Scientist: The target is uridine kinase from Curtobacterium: MARWAPEETDTMAALATEIAGTHGTARTLVAVDGQPGADVRHVADALVQAFSTQGVTAMHADAVSTDVDGLRAEVVDPFRTTGTAAGVLVVTGTRLLATRSRPLWSWTLWVEADPDLRVADDDPYLGYLRQDDPKAHASAVLDTSDPEHPRRNWNDAC

The starting minibinder is: QPKPLSPEAERIPRLIRAAFRVLEEEKASGVPQSINGDGELIMMDPDSEESKRIKAKILAAAQ

The two are predicted to dock like this:
């Protein structure tokens, strides 16, 4: 069979290489957020595994706080005050790419499970999508509609 | 003044500091870790003796 649909491991390795090449691996903060129903925690763990395979110390934290001040206190400040300069912290949680929270992260991923997803008009998540436009401001977009072959999409107008 | 964390979130900062300290000390192991929203450590291979040892070391350091 032709190999024109790379495996999850290959795709996550390419993302880890991009992050390390652009931002280094010393105290690098990565946010992974996504659509309702997207398995952002799985993607974060796969990204951490990709870093680990490349010899980069990495960890995933599933943050409880939802606002910029809480996120700063819960994950950002503790990470920046560790005794080691080496490492990547990958964060999942809630509304991580909100306009006020975006400056916390070095690099951000938007995960989609269904590119044609329609969020109900009365779903509170719609406010986040419309007001903060997280997909448009992410560093990368990952399409996981085929979970065995996630695909990097671009969030520009190409 | 530091912003107070919710009770559920207070353990996570200690675990982050401890985890990176221990992982750096154990450089060659490279065992992936995660911390969930309840402050629980999730190991990639939780049944391995290496994972158990590293988890115990992180928990002790996080006190």
């Amino acid at each position: 069979m032709a190999r024109w649909a790379p495996e999850e491991t290959d795709t996550m390795a390419a993302l880890a290489t991009e992050i390390a090449g652009t931002h280094g691996t010393a105290r690098t903060l990565v946010a992974v957020d996504g659509q309702p129903g997207a398995d952002v925690r799985h993607v974060a763990d796969a990204l951490v595994q990709a870093f680990s395979t490349q010899g980069v110390t990495a960890m995933h934290a599933d943050a409880v706080s939802t606002d910029v001040d809480g996120l700063r206190a819960e994950v950002v400040d503790p990470f920046r005050t560790t005794g080691t300069a080496a490492g990547v912290l990958v964060v999942t949680g809630t509304r991580l790419l909100a306009t006020r929270s975006r400056p916390l992260w070095s690099w951000t991923l938007w995960v989609e499970a269904d590119p044609d997803l329609r969020v109900a008009d009365d779903d509170p998540y719609l406010g986040y999508l419309r007001q903060d436009d997280p997909k448009a401001h992410a560093s990368a977009v990952l399409d996981t509609s085929d979970p065995e072959h996630p695909r990097r999409n671009w969030n520009d107008a190409c | 003044q530091p912003k107070p964390l919710s009770p559920e979130a207070e353990r996570i900062p200690r675990l982050i500091r401890a985890a990176f300290r221990v992982l750096e000390e154990e450089k060659a192991s490279g065992v992936p870790q995660s911390i969930n929203g309840d402050g629980e450590l999730i190991m990639m291979d939780p049944d391995s003796e290496e994972s158990k040892r590293i988890k115990a070391k992180i928990l002790a350091a996080a006190q």

Colleague: All structures and binding effects here are predicted from computer models, not measured.

Scientist: What happens to affinity with Phe20→Gln, in the binder's first helix?

Colleague: Predicted affinity falls. Phe20 nestles among the target's Met59, Phe79, Val88 and Leu89. Glutamine hydrogen-bonds to nearby target backbone but keeps only Met59 from that group, so polar bonds seem a poor trade for hydrophobic packing.

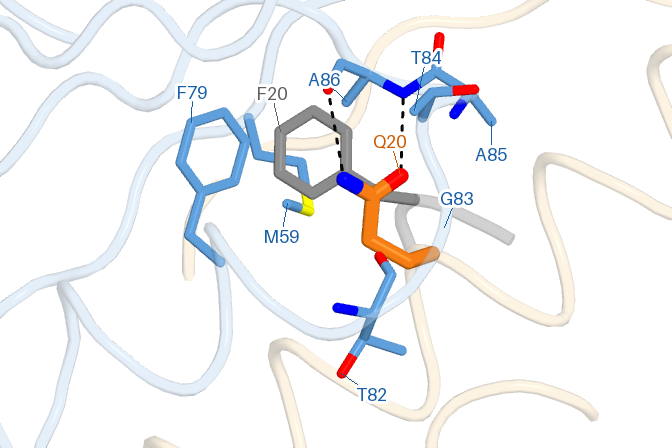
Phe20→Gln near target Met59, Phe79 and Thr82, with the old side chain gray, the new orange and target residues blue. These views use one predicted model apiece and draw its polar contacts as dashes; the text follows the consensus of the predictions, so the two can differ.

Scientist: Would Lys3→Tyr, in the N-terminal loop, make it bind any differently?

Colleague: Yes, more strongly in the model. Lysine has no stable contact, while tyrosine hydrogen-bonds to target Asp67 and lies against Asp69, Gly70 and Ala73, probably anchoring the tail. This becomes the running best.

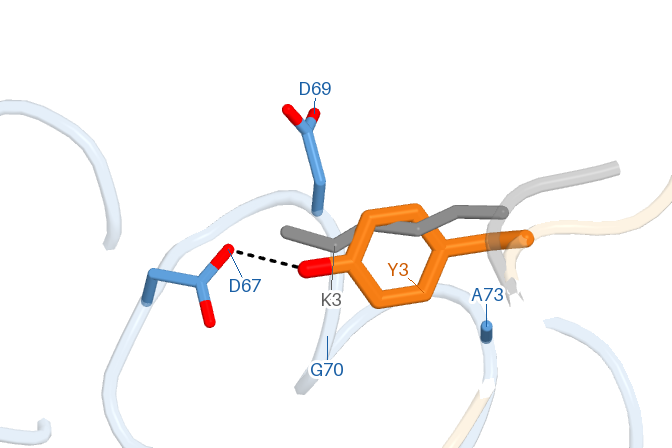
Lys3→Tyr with target Asp67, Asp69, Gly70 and Ala73.

Scientist: Are Leu5→Met and Asp38→Glu in loops, plus Ser34→Asp in the first strand, harmful or helpful?

Colleague: Very harmful, by prediction. Methionine keeps leucine's contacts, but Asp34 loses serine's hydrogen bonds to the backbone of target Val56 and Ala58, and Glu38 drops a salt bridge to target Arg41. Either loss could matter.

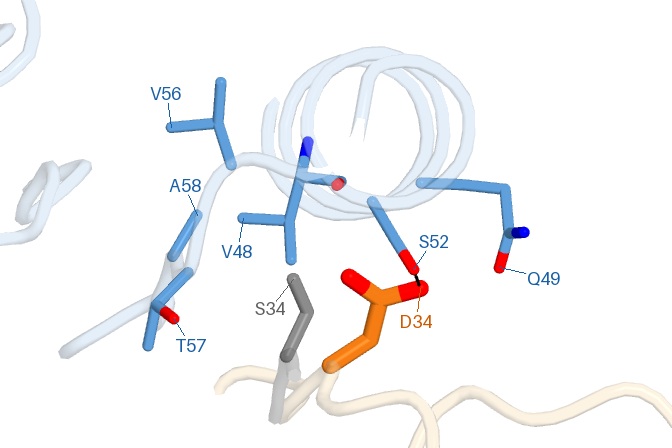
Ser34→Asp near target Ser52, Val56 and Ala58.

Scientist: How does affinity respond to Tyr3→Lys, helical Ile12→Gln and strand edit Asn36→Ile?

Colleague: It is predicted to fall. Lysine forms a salt bridge with target Asp67 but gives up the ring's packing, Gln12 adds hydrogen bonds to target Asp62 and Glu74, and Ile36 loses target Asp45. Undoing the helpful tyrosine plausibly contributes.

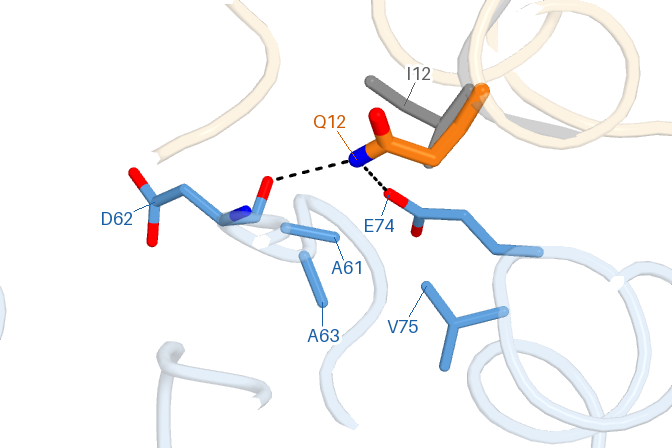
Ile12→Gln near target Asp62 and Glu74.

Scientist: Would Gly30→Arg, in the loop after the first helix, change binding?

Colleague: Yes, modelled binding is much stronger. Glycine has no lasting contact, whereas Arg30 hydrogen-bonds to target Ser52 and Thr53 and rests on Gly55. The binder shifts, and its Ser29 also engages Gly55, so the gain may extend beyond arginine itself. This is the new running best.

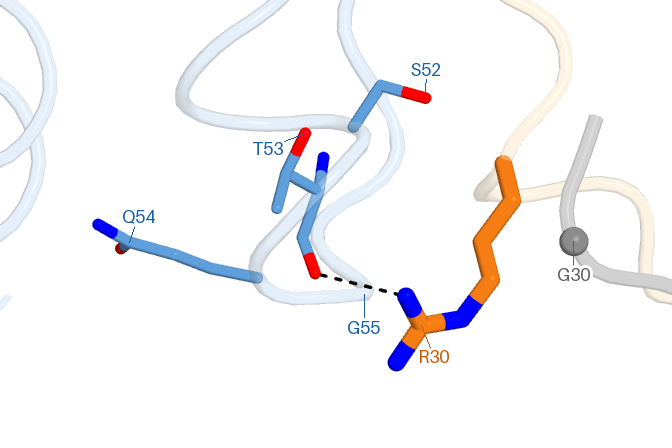
Gly30→Arg by target Ser52, Thr53 and Gly55, with the old binder laid onto the new pose.

Scientist: Do helical Pro13→Leu and Ala19→Glu, with Leu41→Phe in the second strand, help or harm?

Colleague: The prediction is severe harm. No reliable binding arrangement emerges, so the new contacts are unknown. Pro13 normally touches target Glu74 and Pro78, while Ala19 and, faintly, Leu41 meet target Met59. A charge beside that methionine could be unwelcome, but the edits can't be separated.

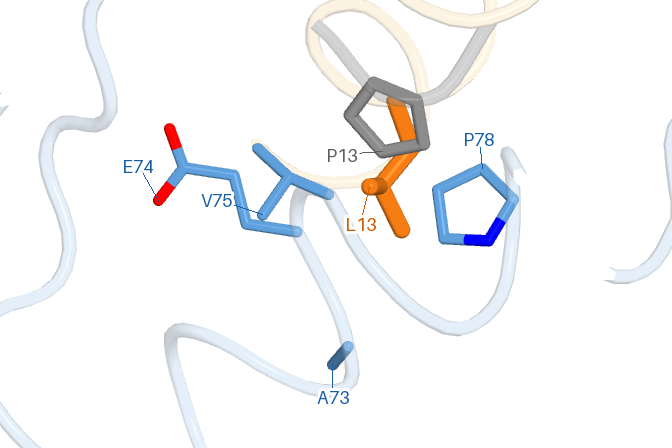
Pro13→Leu near target Glu74 and Pro78, with the mutant laid onto the earlier pose.

Scientist: What does Leu41→Glu alone do to affinity?

Colleague: Predicted affinity drops sharply. Leucine only grazes target Met59, and glutamate makes no stable contact. The binder's Gln33 also loses Met59, so perhaps leucine supports the fold that presents the first strand.

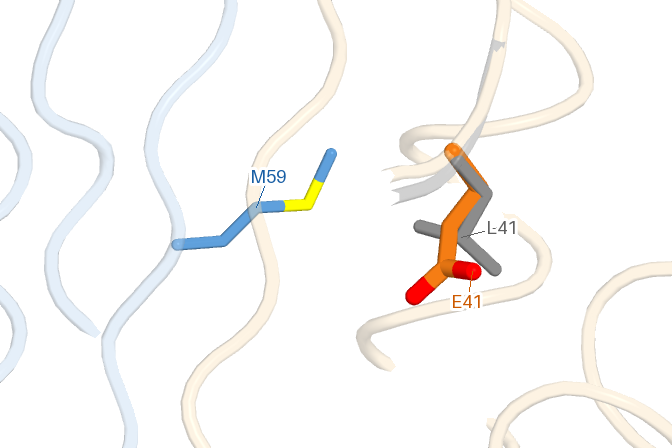
Leu41→Glu near target Met59.

Scientist: Would Pro2→Arg, near the N-terminus, bind differently from the running best?

Colleague: No, essentially no differently in the model. Neither residue settles against the target.

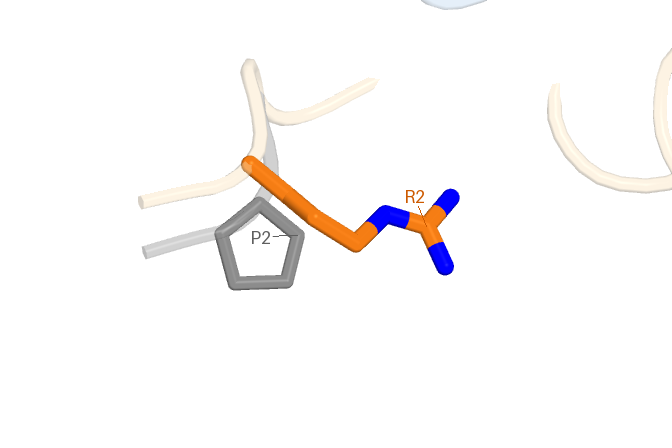
Pro2→Arg, with no target residue close enough to draw.

Scientist: Are loop edits Leu5→Ala and Ser29→Pro, with helical Ala9→Arg, harmful or helpful?

Colleague: Neither, the prediction suggests. Ala5 loses target Glu74, Pro29 loses a hydrogen bond to target Gly55, and the binder's Tyr3 sheds contacts. Arg9 gains a hydrogen bond to target Ser65, which may compensate.

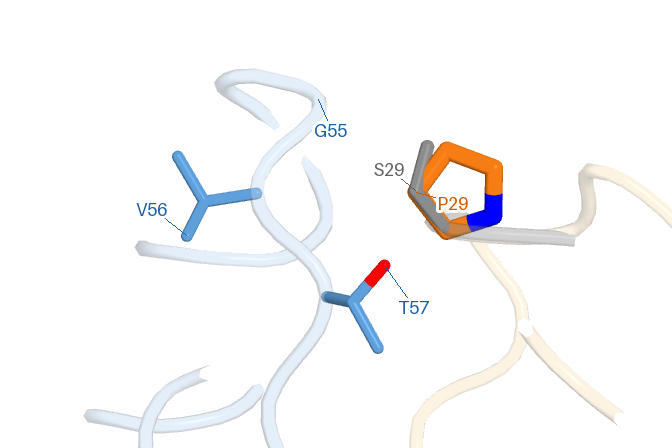
Ser29→Pro by target Gly55, Val56 and Thr57.

Scientist: What happens to affinity with Arg21→Lys, in the first helix?

Colleague: Computed affinity holds steady. Arginine's hydrogen bond to the backbone of target Thr82 disappears, so it seems dispensable.

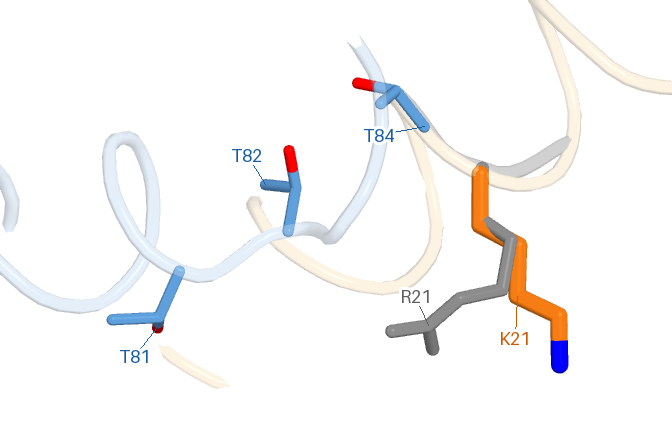
Arg21→Lys near target Thr81, Thr82 and Thr84.

Scientist: Would helical Phe20→Asn and Leu23→Glu, with Ser34→Thr in the strand, alter binding?

Colleague: Yes, it is predicted to be far weaker. All three form new hydrogen bonds: Asn20 to target Arg27 and Phe79, Glu23 to Thr57, and Thr34 to Asp45. But phenylalanine's hydrophobic packing is largely gone, a likely contributor given the glutamine mutant.

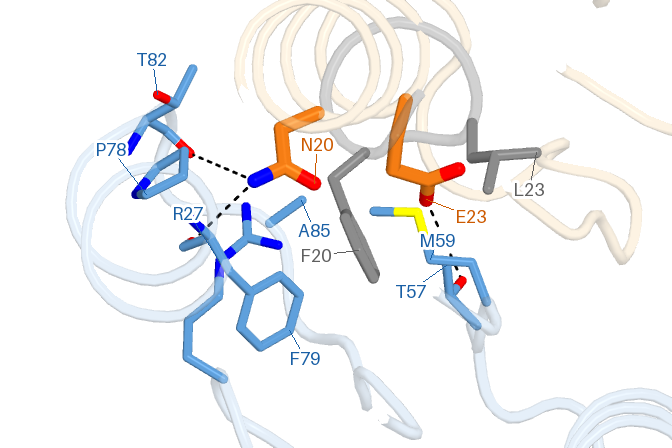
Phe20→Asn and Leu23→Glu near target Arg27, Thr57, Met59 and Phe79.

Scientist: Are Pro2→Arg, Pro13→Ala and Ser29→Asn together harmful or helpful?

Colleague: Helpful, by prediction, and they carry forward as the running best. Arg2 still has no stable contact, Ala13 keeps target Glu74 and Pro78, and Asn29 keeps Gly55 and Thr57 while losing a bond to Ser52. The binder's Ile12 gains target Val64, and its Ile16 gains Ala61 and Leu89. Alanine may suit the helix better than proline, though that edit isn't isolated.

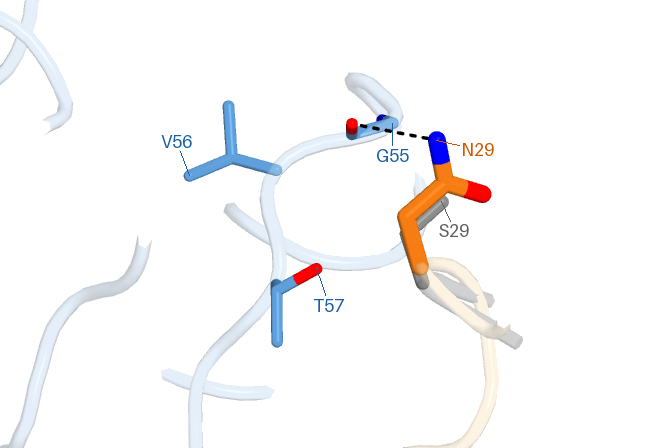
Ser29→Asn by target Gly55, Val56 and Thr57.

Scientist: Where does affinity go with Arg21→Ile in the helix, Val31→Ile in the loop and Asn36→Met in the strand?

Colleague: Down, in the model. Old and new residues only brush the target, so their own contacts explain little. Elsewhere, the binder's Leu23 loses target Thr57 and its Asn29 loses Gly55.

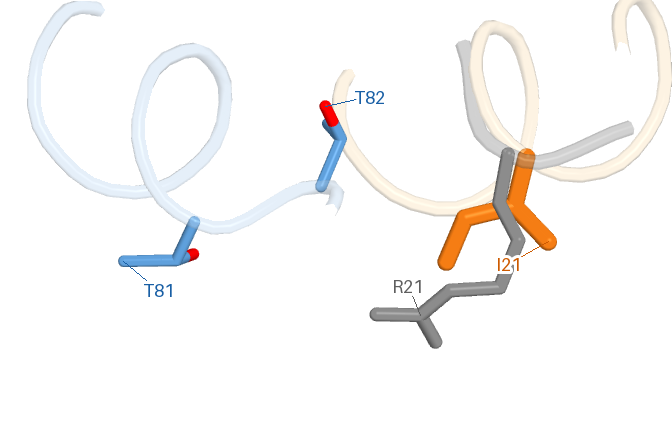
Arg21→Ile near target Thr81 and Thr82.

Scientist: Would Leu41→Asn change binding?

Colleague: Yes, modelled binding is much weaker. Leucine's faint touch on target Met59 goes, and the binder's Arg30 lets go of Ser52, Thr53 and Gly55. Neutral asparagine suffers as glutamate does, suggesting that losing leucine matters more than adding charge.

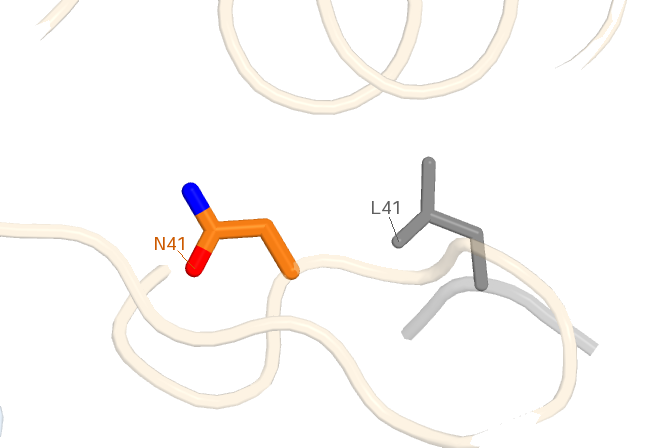
Leu41→Asn, with the old binder laid onto the new pose and no target residue close enough to draw.

Scientist: Do helical Glu24→Asp, loop edit Val31→Ala and strand edit Ile35→Leu help or harm?

Colleague: They are predicted to harm greatly. Asp24 swaps target Thr84 for a salt bridge with Arg27, and Ala31 remains marginal. Leu35 keeps its backbone bonds to target His60 and Asp62 but loses Met59, while the binder's Phe20 loses Gly87 and Leu89. Together these conservative edits may loosen the central packing.

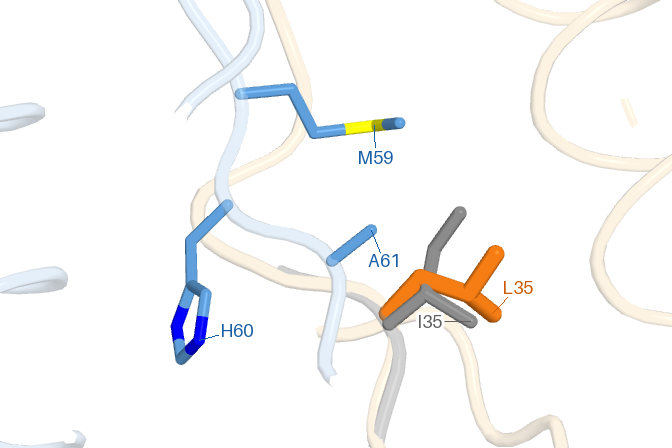
Ile35→Leu by target Met59, His60 and Ala61.

Scientist: What does Glu8→Gln, early in the first helix, do to affinity?

Colleague: Predicted affinity holds steady. Glutamine sits more fully against target Val64, but neither that nor the lost charge seems to matter.

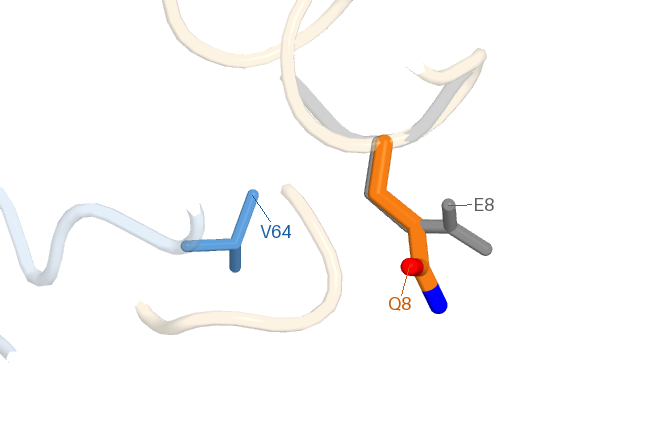
Glu8→Gln beside target Val64.

Scientist: Would Leu5→Phe bind any differently?

Colleague: Essentially no differently, by prediction. Both loop side chains lie against target Ala73 and Glu74, so the larger ring finds no new partner.

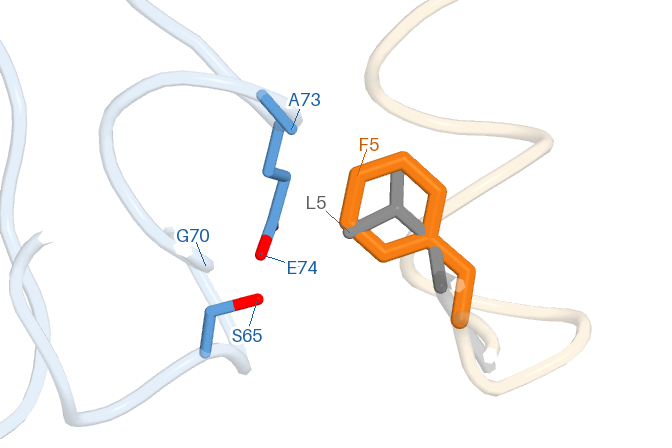
Leu5→Phe near target Ala73 and Glu74.

Scientist: Is Gln33→Ile, in the first strand, harmful or helpful?

Colleague: Neither, in the model. Both touch target Met59 and pair with His60 through the backbone, which presumably depends little on the side chain.

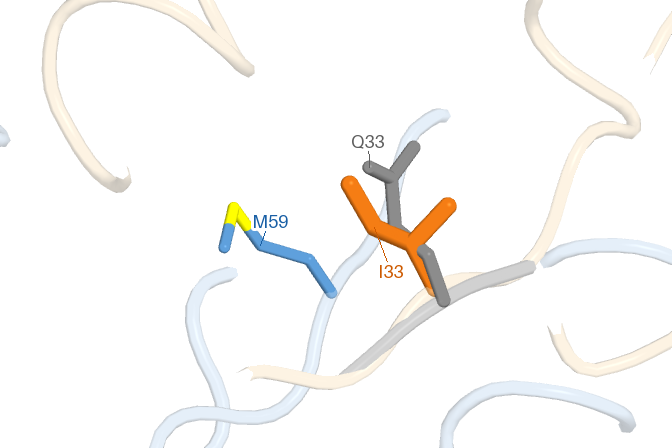
Gln33→Ile beside target Met59.

Scientist: Which design is best overall?

Colleague: The one carrying Pro2→Arg, Lys3→Tyr, Pro13→Ala, Ser29→Asn and Gly30→Arg. It is predicted to bind far better than the start, with a confidently modelled interface: QRYPLSPEAERIARLIRAAFRVLEEEKANRVPQSINGDGELIMMDPDSEESKRIKAKILAAAQ

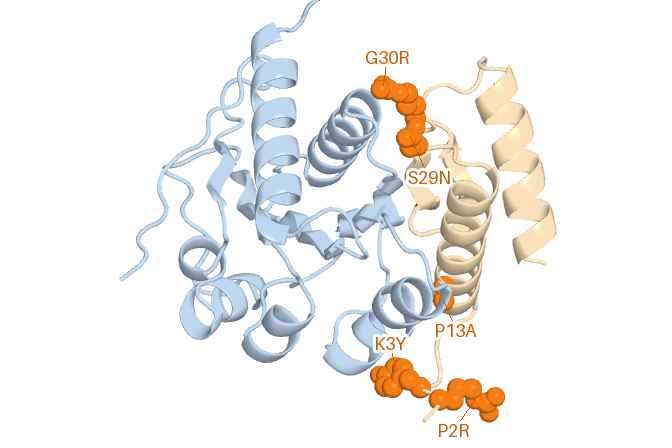
The final complex, with the target pale blue, the binder pale orange and changed side chains as orange spheres.

Scientist: So what does this target want from a binder?

Colleague: The predictions favor a hydrophobic helix face, with aromatic Phe20 and aliphatic Ile16 against the target's Met59, Phe79 and Leu89 patch. Alongside, binder Gln33 and Ile35 pair backbones with target His60 and Asp62, and Ile35 also covers Met59. At the edges, they favor tyrosine at binder position 3, reaching target Asp67, and arginine at 30, bonding to backbone around target Ser52 and Thr53.

Binder positions 2, 8, 21 and 33 tolerate the single edits tried, as does 5. The predictions argue against polar replacements for Phe20, even ones that add hydrogen bonds, and against polar replacements for Leu41, however little it touches the target.